Researcher: The target is a bacterial FAS1-like dehydratase domain-containing protein: MITIDPAIIGQEMSTGDFLATEENIRAFAEATGDTDPLSLDPEAARRAGYPNALASPLFAMKIRGVLALPDAELAPGVVSLNAGLEFEFHDEIHAGRTYAVSVKITDVYEKTGRSGPLGVFVRELLIRDETGRLVVLMRERRMVRSPDKKI

The starting design is an 83-residue minibinder: GLKVKGFFINKIKEAVRQFFEKYPDYKKVVKKIRKLFKKAKKKFPEVFTDDYLDFLFDVLDDLDDREELLEVIESSLEELIVL

Predicted starting complex, target first:
């Protein structure tokens, strides 16, 4: 059971800013097993010609986890499962920079399963630099378990 | 620790892909996945929780498309790495 105002489908909604830091980039890389020195060591990144340490590829999921995100309204007790994850990398996220973050619900639908309908929604996280340029897009498809499997 | 979790989940992802390559019958693949993930729960119960497995298996039982089954399994595993 997914309820969403049809007027917000396709509408980009700001969730605020995120400051990428040497520490939160390094901590995420360590926590996720990323051994790239460009993420772990800011001086190595600068020697390689980057402004500062680079975020790991999955870092948008960290940004998502610390922001209050608009979501489809779910019935009480309903949870969602990540059932599709895609990234567009237009540029790198660097330590020392602040990024404008927004979200967009791009689709809401039901799938027919063998046991009944399965709810689906698609959410895009958009990360923009200070000039407004899109740096990273993360698209999540989430499935929800219907408590009674009916429409 | 944390590096061990990421390594383990990546090995699970590889095993899943091998099942899909080896077995054309998706029902056989789902049976293999259930067995693999129940073993994974014994090794990392704080990651492969009852709530995650119950919901995942409920979803897998509802789907009948091989590409979608693989996408759901891999995407949910990617989320576990970062949690």
């Amino acid at each position: 059971m997914i309820t969403i105002d049809p007027a917000i489908i396709g509408q980009e909604m700001s969730t605020g800013d995120f400051l990428a830091t040497e520490e939160n980039i390094r901590a995420f890389a360590e926590a996720t097993g990323d051994t790239d020195p460009l993420s772990l060591d800011p001086e190595a990144a600068r020697r390689a010609g980057y402004p500062n340490a680079l975020a790991s590829p999955l870092f948008a999921m960290k940004i998502r986890g610390v922001l209050a995100l608009p979501d489809a309204e779910l019935a009480p007790g309903v949870v969602s499962l990540n059932a599709g994850l895609e990234f567009e990398f237009h540029d790198e996220i660097h330590a020392g920079r602040t990024y404008a973050v927004s979200v967009k619900i791009t689709d809401v639908y039901e799938k027919t399963g063998r046991s009944g309908p399965l709810g689906v929604f698609v959410r895009e996280l958009l990360i923009r630099d200070e000039t407004g340029r899109l740096v990273v897009l993360m698209r999540e498809r989430r499935m929800v378990r219907s408590p009674d499997k009916k429409i | 620790g944390l590096k061990v979790k990421g390594f383990f989940i990546n090995k699970i992802k590889e095993a899943v892909r091998q099942f899909f390559e080896k077995y054309p019958d998706y029902k056989k693949v789902v049976k293999k996945i259930r067995k693999l993930f129940k073993k994974a729960k014994k090794k990392f119960p704080e990651v492969f929780t009852d709530d995650y497995l119950d919901f995942l298996f409920d979803v897998l039982d509802d789907l009948d498309d091989r590409e979608e089954l693989l996408e759901v399994i891999e995407s949910s595993l990617e989320e576990l790495i970062v949690l």

How does it sit on the target?

Modeller: Mainly through helices 3 and 4. Binder Y52, F55 and V59 gather around target L81, while binder D62 hydrogen-bonds to target S115. Helix 4 follows a target strand, where binder S75 hydrogen-bonds to the backbone, and brings binder V82 against target F28, L58 and M61. All structures and binding outcomes here are computed predictions, not measurements. Each round starts from the template, the best design so far.

Researcher: Binder L2 rests against target A31. What does L2E do?

Modeller: Predicted affinity stays about level, so the template stands. Glutamate still reaches target A31, which suggests that this contact does not require leucine.

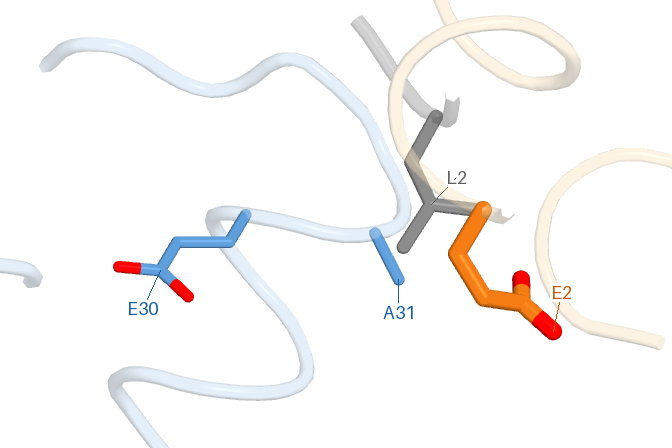
L2E is shown with the old side chain in gray, the new one in orange, and target E30 and A31 in blue. Only one of the repeated predictions is pictured each time, with dashes for its possible hydrogen bonds; the text follows the consensus of the predictions, so the two can differ.

Researcher: Next is L60F/E71M/E79F. Binder L60 grazes target R114, E71 pairs with target R141, and E79 forms salt bridges with target R64 and R142.

Modeller: Predicted affinity falls. Binder F60 finds no stable partner, M71 lies against target G84, and F79 meets target M61, R64, N82 and L85. Trading salt bridges for nonpolar contact may be the cost, though no single substitution can be blamed.

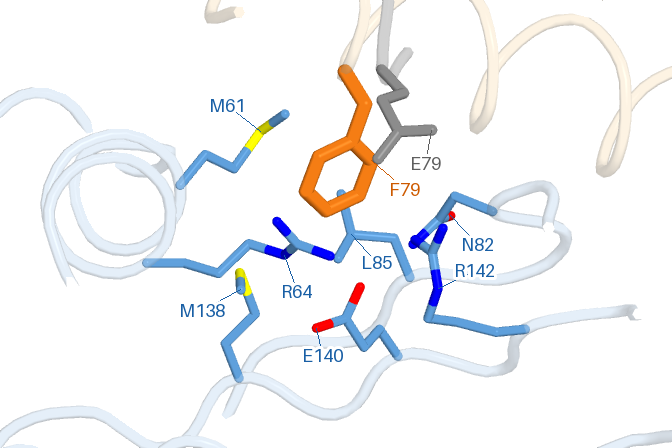
E79F is shown with target M61, R64, N82, L85 and R142.

Researcher: What about G6A/F55M/I81M? Binder G6 has no lasting contact, F55 covers target V79, S80, L81, V144 and R145, and I81 touches target T32.

Modeller: Predicted affinity rises, and all three enter the template. Binder A6 and M81 both touch target T32, while M55 exchanges target V79 and S80 for M143. Alanine may steady helix 1, and flexible methionine may fit the strands better, but their contributions cannot be separated.

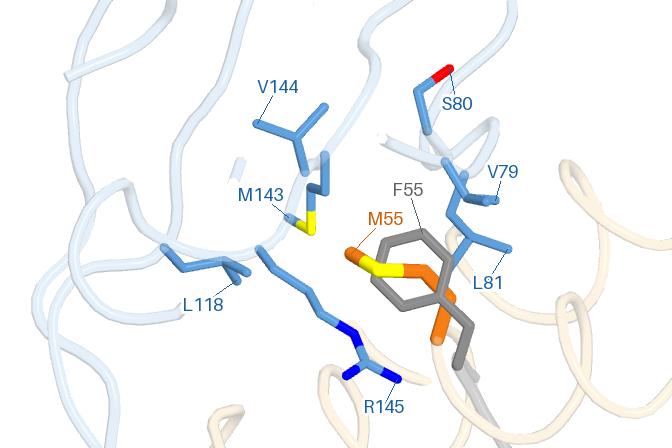
F55M is shown among target V79, S80, L81, M143, V144 and R145.

Researcher: With binder A6 now beside target T32, how does A6V fare?

Modeller: Predicted affinity is essentially unchanged, and alanine stays. Valine touches the same threonine while binder M81 loses it, so the added bulk seems to bring no net benefit.

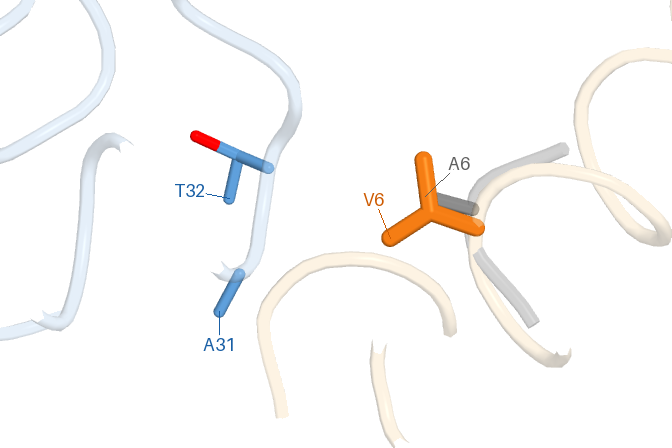
A6V is shown beside target A31 and T32.

Researcher: Binder E79 lies against target M61 and N82 and bridges to R64 and R142. What happens with E79N?

Modeller: It is expected to reduce affinity. Asparagine keeps the packing and hydrogen-bonds to target R64, but the salt bridges are gone. In this pose, attraction to the arginines probably outweighs repulsion from nearby target E140.

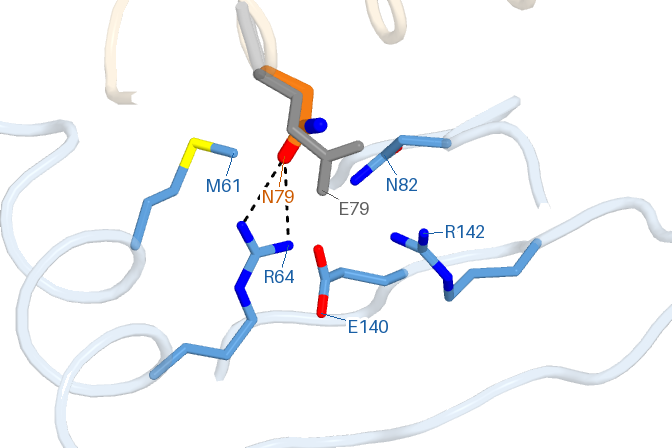
E79N is shown with target M61, R64, N82, E140 and R142.

Researcher: And E79I, replacing that same arginine-paired glutamate?

Modeller: Predicted affinity falls sharply. No reliable bound arrangement emerges, so there are no new contacts to describe. A branched hydrocarbon plausibly suits this charged patch poorly, offering neither charge nor hydrogen bonds.

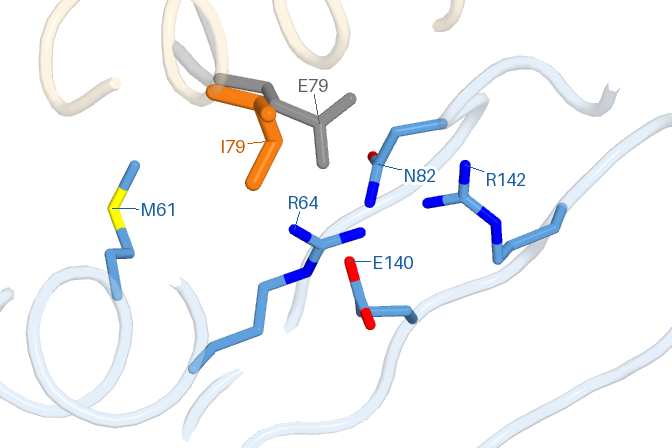
The E79I site is shown with target M61, R64, N82, E140 and R142.

Researcher: This round is D58E/D61E/S75E. Binder D58 pairs with target K149, the D61 backbone bonds to target R114, and S75 nestles against target N82, A83 and G84.

Modeller: Together they are expected to reduce affinity greatly. Binder E61 keeps its backbone bond, and E58 trades its salt bridge for contact with target R145. Binder E75 retains only target N82, losing the hydrogen bond to the G84 backbone. Glutamate may be too large so close to the strand, although this round does not isolate it.

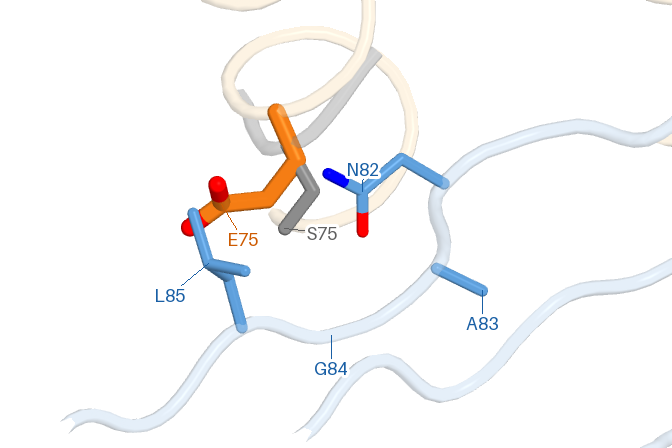
S75E is shown along target N82, A83, G84 and L85.

Researcher: Binder V59 sits among target L81, L118 and M143. What comes of V59L?

Modeller: Predicted affinity holds steady, and the template keeps valine. Leucine contacts target L118 and M143 but leaves L81. This nonpolar patch apparently accepts either side chain.

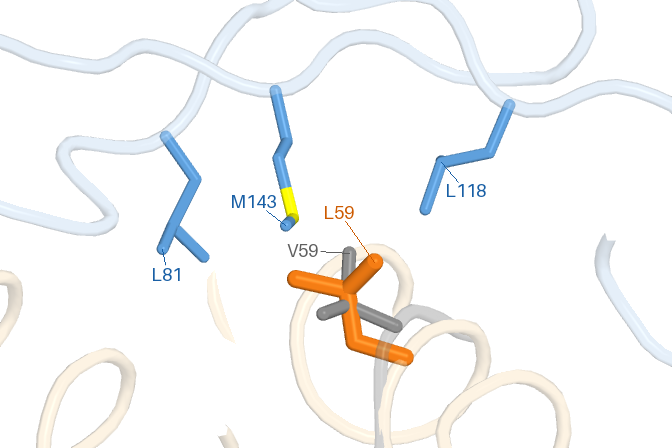
V59L is shown with target L81, L118 and M143.

Researcher: Then V59I/D61L/E79K, which alters that valine, the aspartate whose backbone bonds to target R114, and the glutamate paired with target R64 and R142?

Modeller: There is a large fall in predicted affinity, and the binder cannot be placed with confidence. Lysine facing the target arginines is a likely cause, but the other substitutions may contribute.

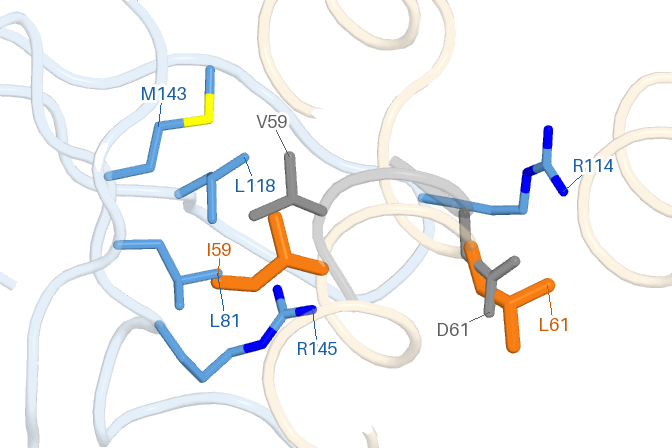
The V59I/D61L sites are shown with target L81, R114, L118, M143 and R145.

Researcher: Binder K3 only brushes target E30. What does K3R give?

Modeller: No appreciable change in predicted affinity, so lysine remains. Arginine also just skims target E30, consistent with a peripheral position where exchanging positive side chains matters little.

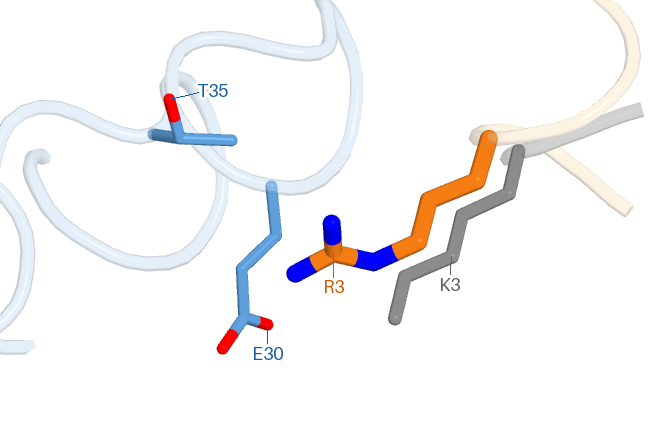
K3R is shown near target E30 and T35.

Researcher: Binder E78 makes glancing contact with target L58 and L85. How about E78I?

Modeller: This is expected to enhance affinity, and it joins the template. Isoleucine settles against both leucines, probably burying nonpolar surface that a carboxylate covers poorly. Elsewhere, binder D62 gains a salt bridge to target R145, and binder E79 a hydrogen bond to target N82.

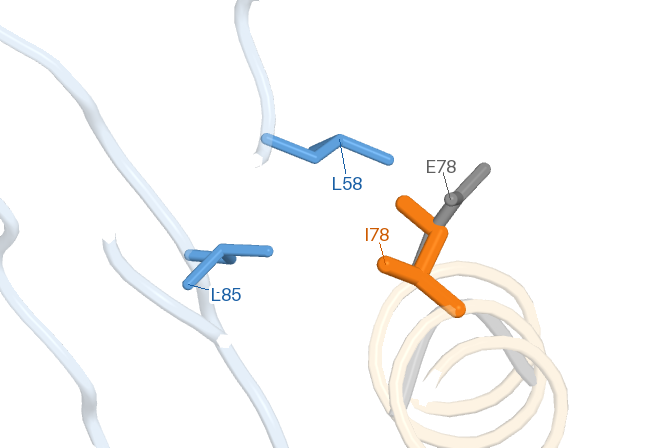
E78I is shown with target L58 and L85.

Researcher: In this template, binder V82 touches target F28 and M61. What follows from V82M?

Modeller: Predicted affinity falls, so valine stays. Methionine keeps both partners and adds target T32 and L58, so the contacts do not readily explain the loss. Binder M55 does slip off target V79, and binder E79 loses its hydrogen bond to target N82, perhaps reflecting a disturbed fit.

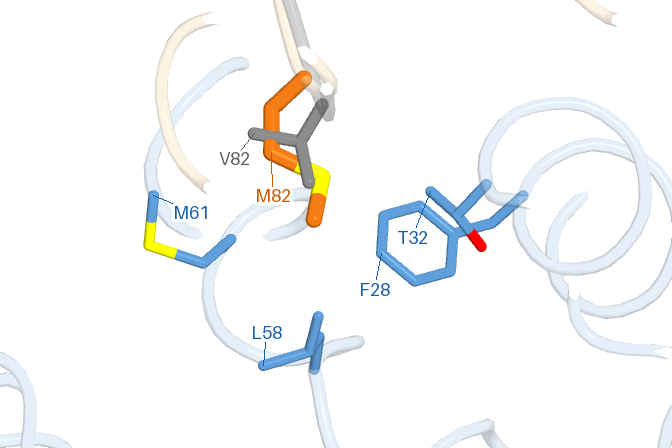
V82M is shown among target F28, T32, L58 and M61.

Researcher: Now D62N/V72I/E79Q. Binder D62 engages the target loop from G113 to S115 and pairs with R145. Binder V72 touches target A83, and E79 still bridges to the target arginines.

Modeller: Predicted affinity is about the same, and the template is retained. Binder N62 keeps target R114 and S115, I72 adds target M143, and Q79 scarcely reaches target M61 and N82. The pose shifts, bringing binder L2 onto target F89, H90 and D91. Those contacts may offset the lost salt bridges, so the need for a charge at binder position 79 seems to depend on context.

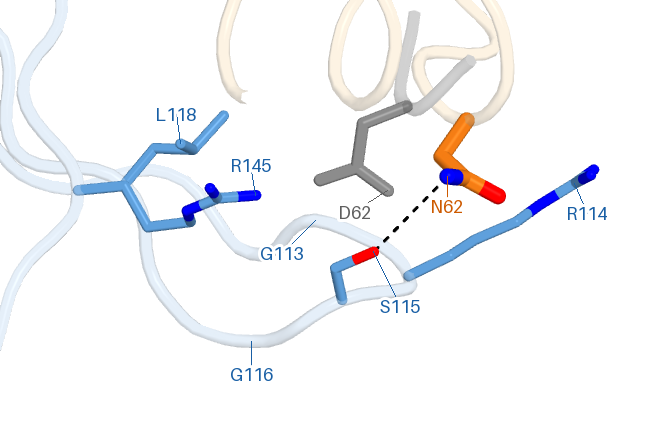
D62N is shown with target G113, R114, S115 and R145.

Researcher: What of D58R/V72F/V82F? Binder D58 now pairs with target R145 and K150, V72 meets target A83, and V82 meets target F28 and M61.

Modeller: Predicted affinity falls steeply. Binder R58 puts a positive charge beside target R145, while F72 adds target L81 and F82 adds target T32. Binder S75 loses its bond to the backbone of target L85. Charge repulsion and aromatic crowding could both be involved.

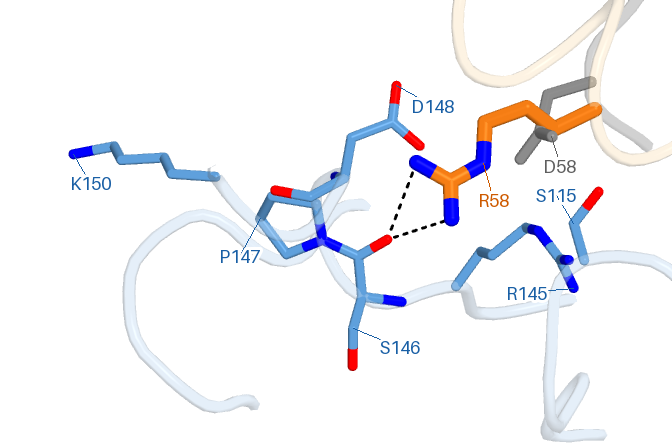
D58R is shown with target S115, R145, D148 and K150.

Researcher: Returning to binder V59, against target L81, L118 and M143, what does V59S do?

Modeller: The substitution is expected to reduce affinity and is not kept. Serine hardly reaches target L81 and M143 and loses L118. Since leucine is tolerated here, the position probably needs enough nonpolar bulk to cover the patch.

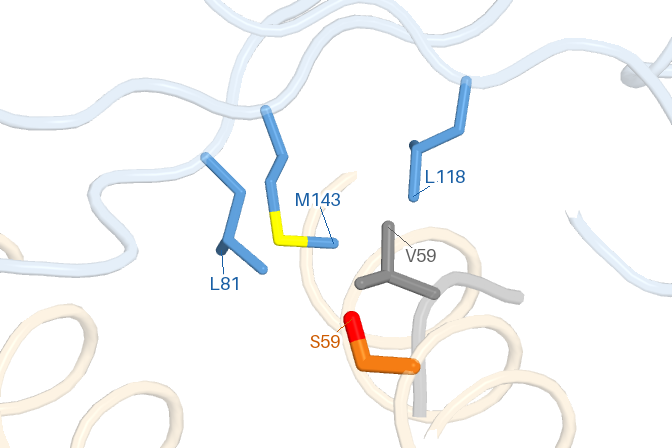
V59S is shown with target L81, L118 and M143.

Researcher: Binder A6 still rests on target T32. What happens with A6Q?

Modeller: Predicted affinity rises, making this the template. Glutamine leaves target T32 and only lightly touches F87 and F89, while binder L2 gains target F89, H90 and D91. Some contacts go, including the salt bridge from binder E68 to target R141. The benefit probably comes from repositioning helix 1 more than from glutamine's own contacts.

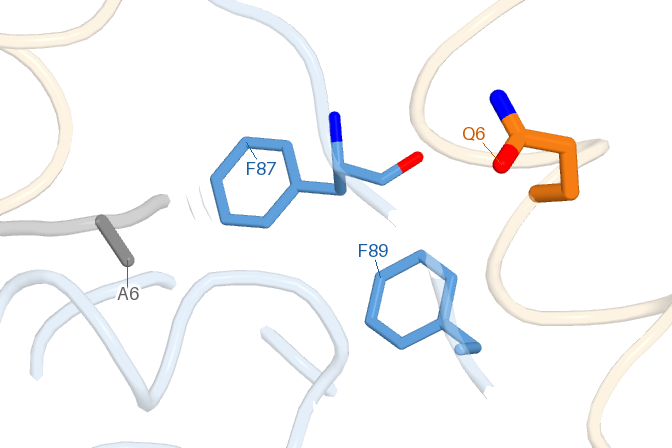
A6Q is shown near target F87 and F89, with the old binder laid onto the new pose.

Researcher: Which design is best overall?

Modeller: That one, carrying G6Q/F55M/E78I/I81M relative to the start. Its predicted affinity is far higher, and its interface is modelled with confidence. Its sequence is: GLKVKQFFINKIKEAVRQFFEKYPDYKKVVKKIRKLFKKAKKKFPEVFTDDYLDMLFDVLDDLDDREELLEVIESSLIELMVL

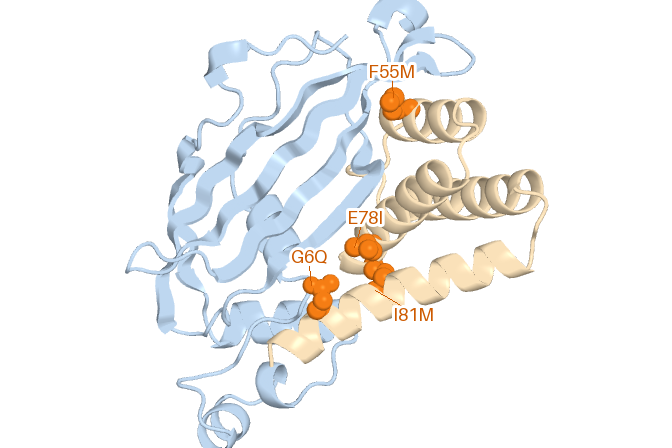
The final complex is shown with the target in pale blue, the binder in pale orange, and side chains that differ from the start as orange spheres.

Researcher: So what does this target want from a binder?

Modeller: The predictions favor moderately sized nonpolar side chains on its hydrophobic patches. Binder M55 and V59, alongside Y52 and L56, surround target L81, while binder I78 and V82 together cover target F28, L58, M61 and L85. Helix 1 extends the interface, with binder L2, F8 and I9 spread over target P57, L58, F87 and F89 when binder position 6 is glutamine.

Around these, they favor acidic binder residues facing target arginines: E79 at R64, and probably D58 and D62 at R145. A small hydrogen-bonding side chain such as binder S75 appears to suit the target's strand backbone.

On the binder, they argue against serine at 59, methionine at 82, and asparagine or especially isoleucine at 79. Positive charge at 58 or 79, glutamate at 75 and phenylalanine at 72, 79 or 82 also look unfavorable, though that evidence comes only from combined substitutions.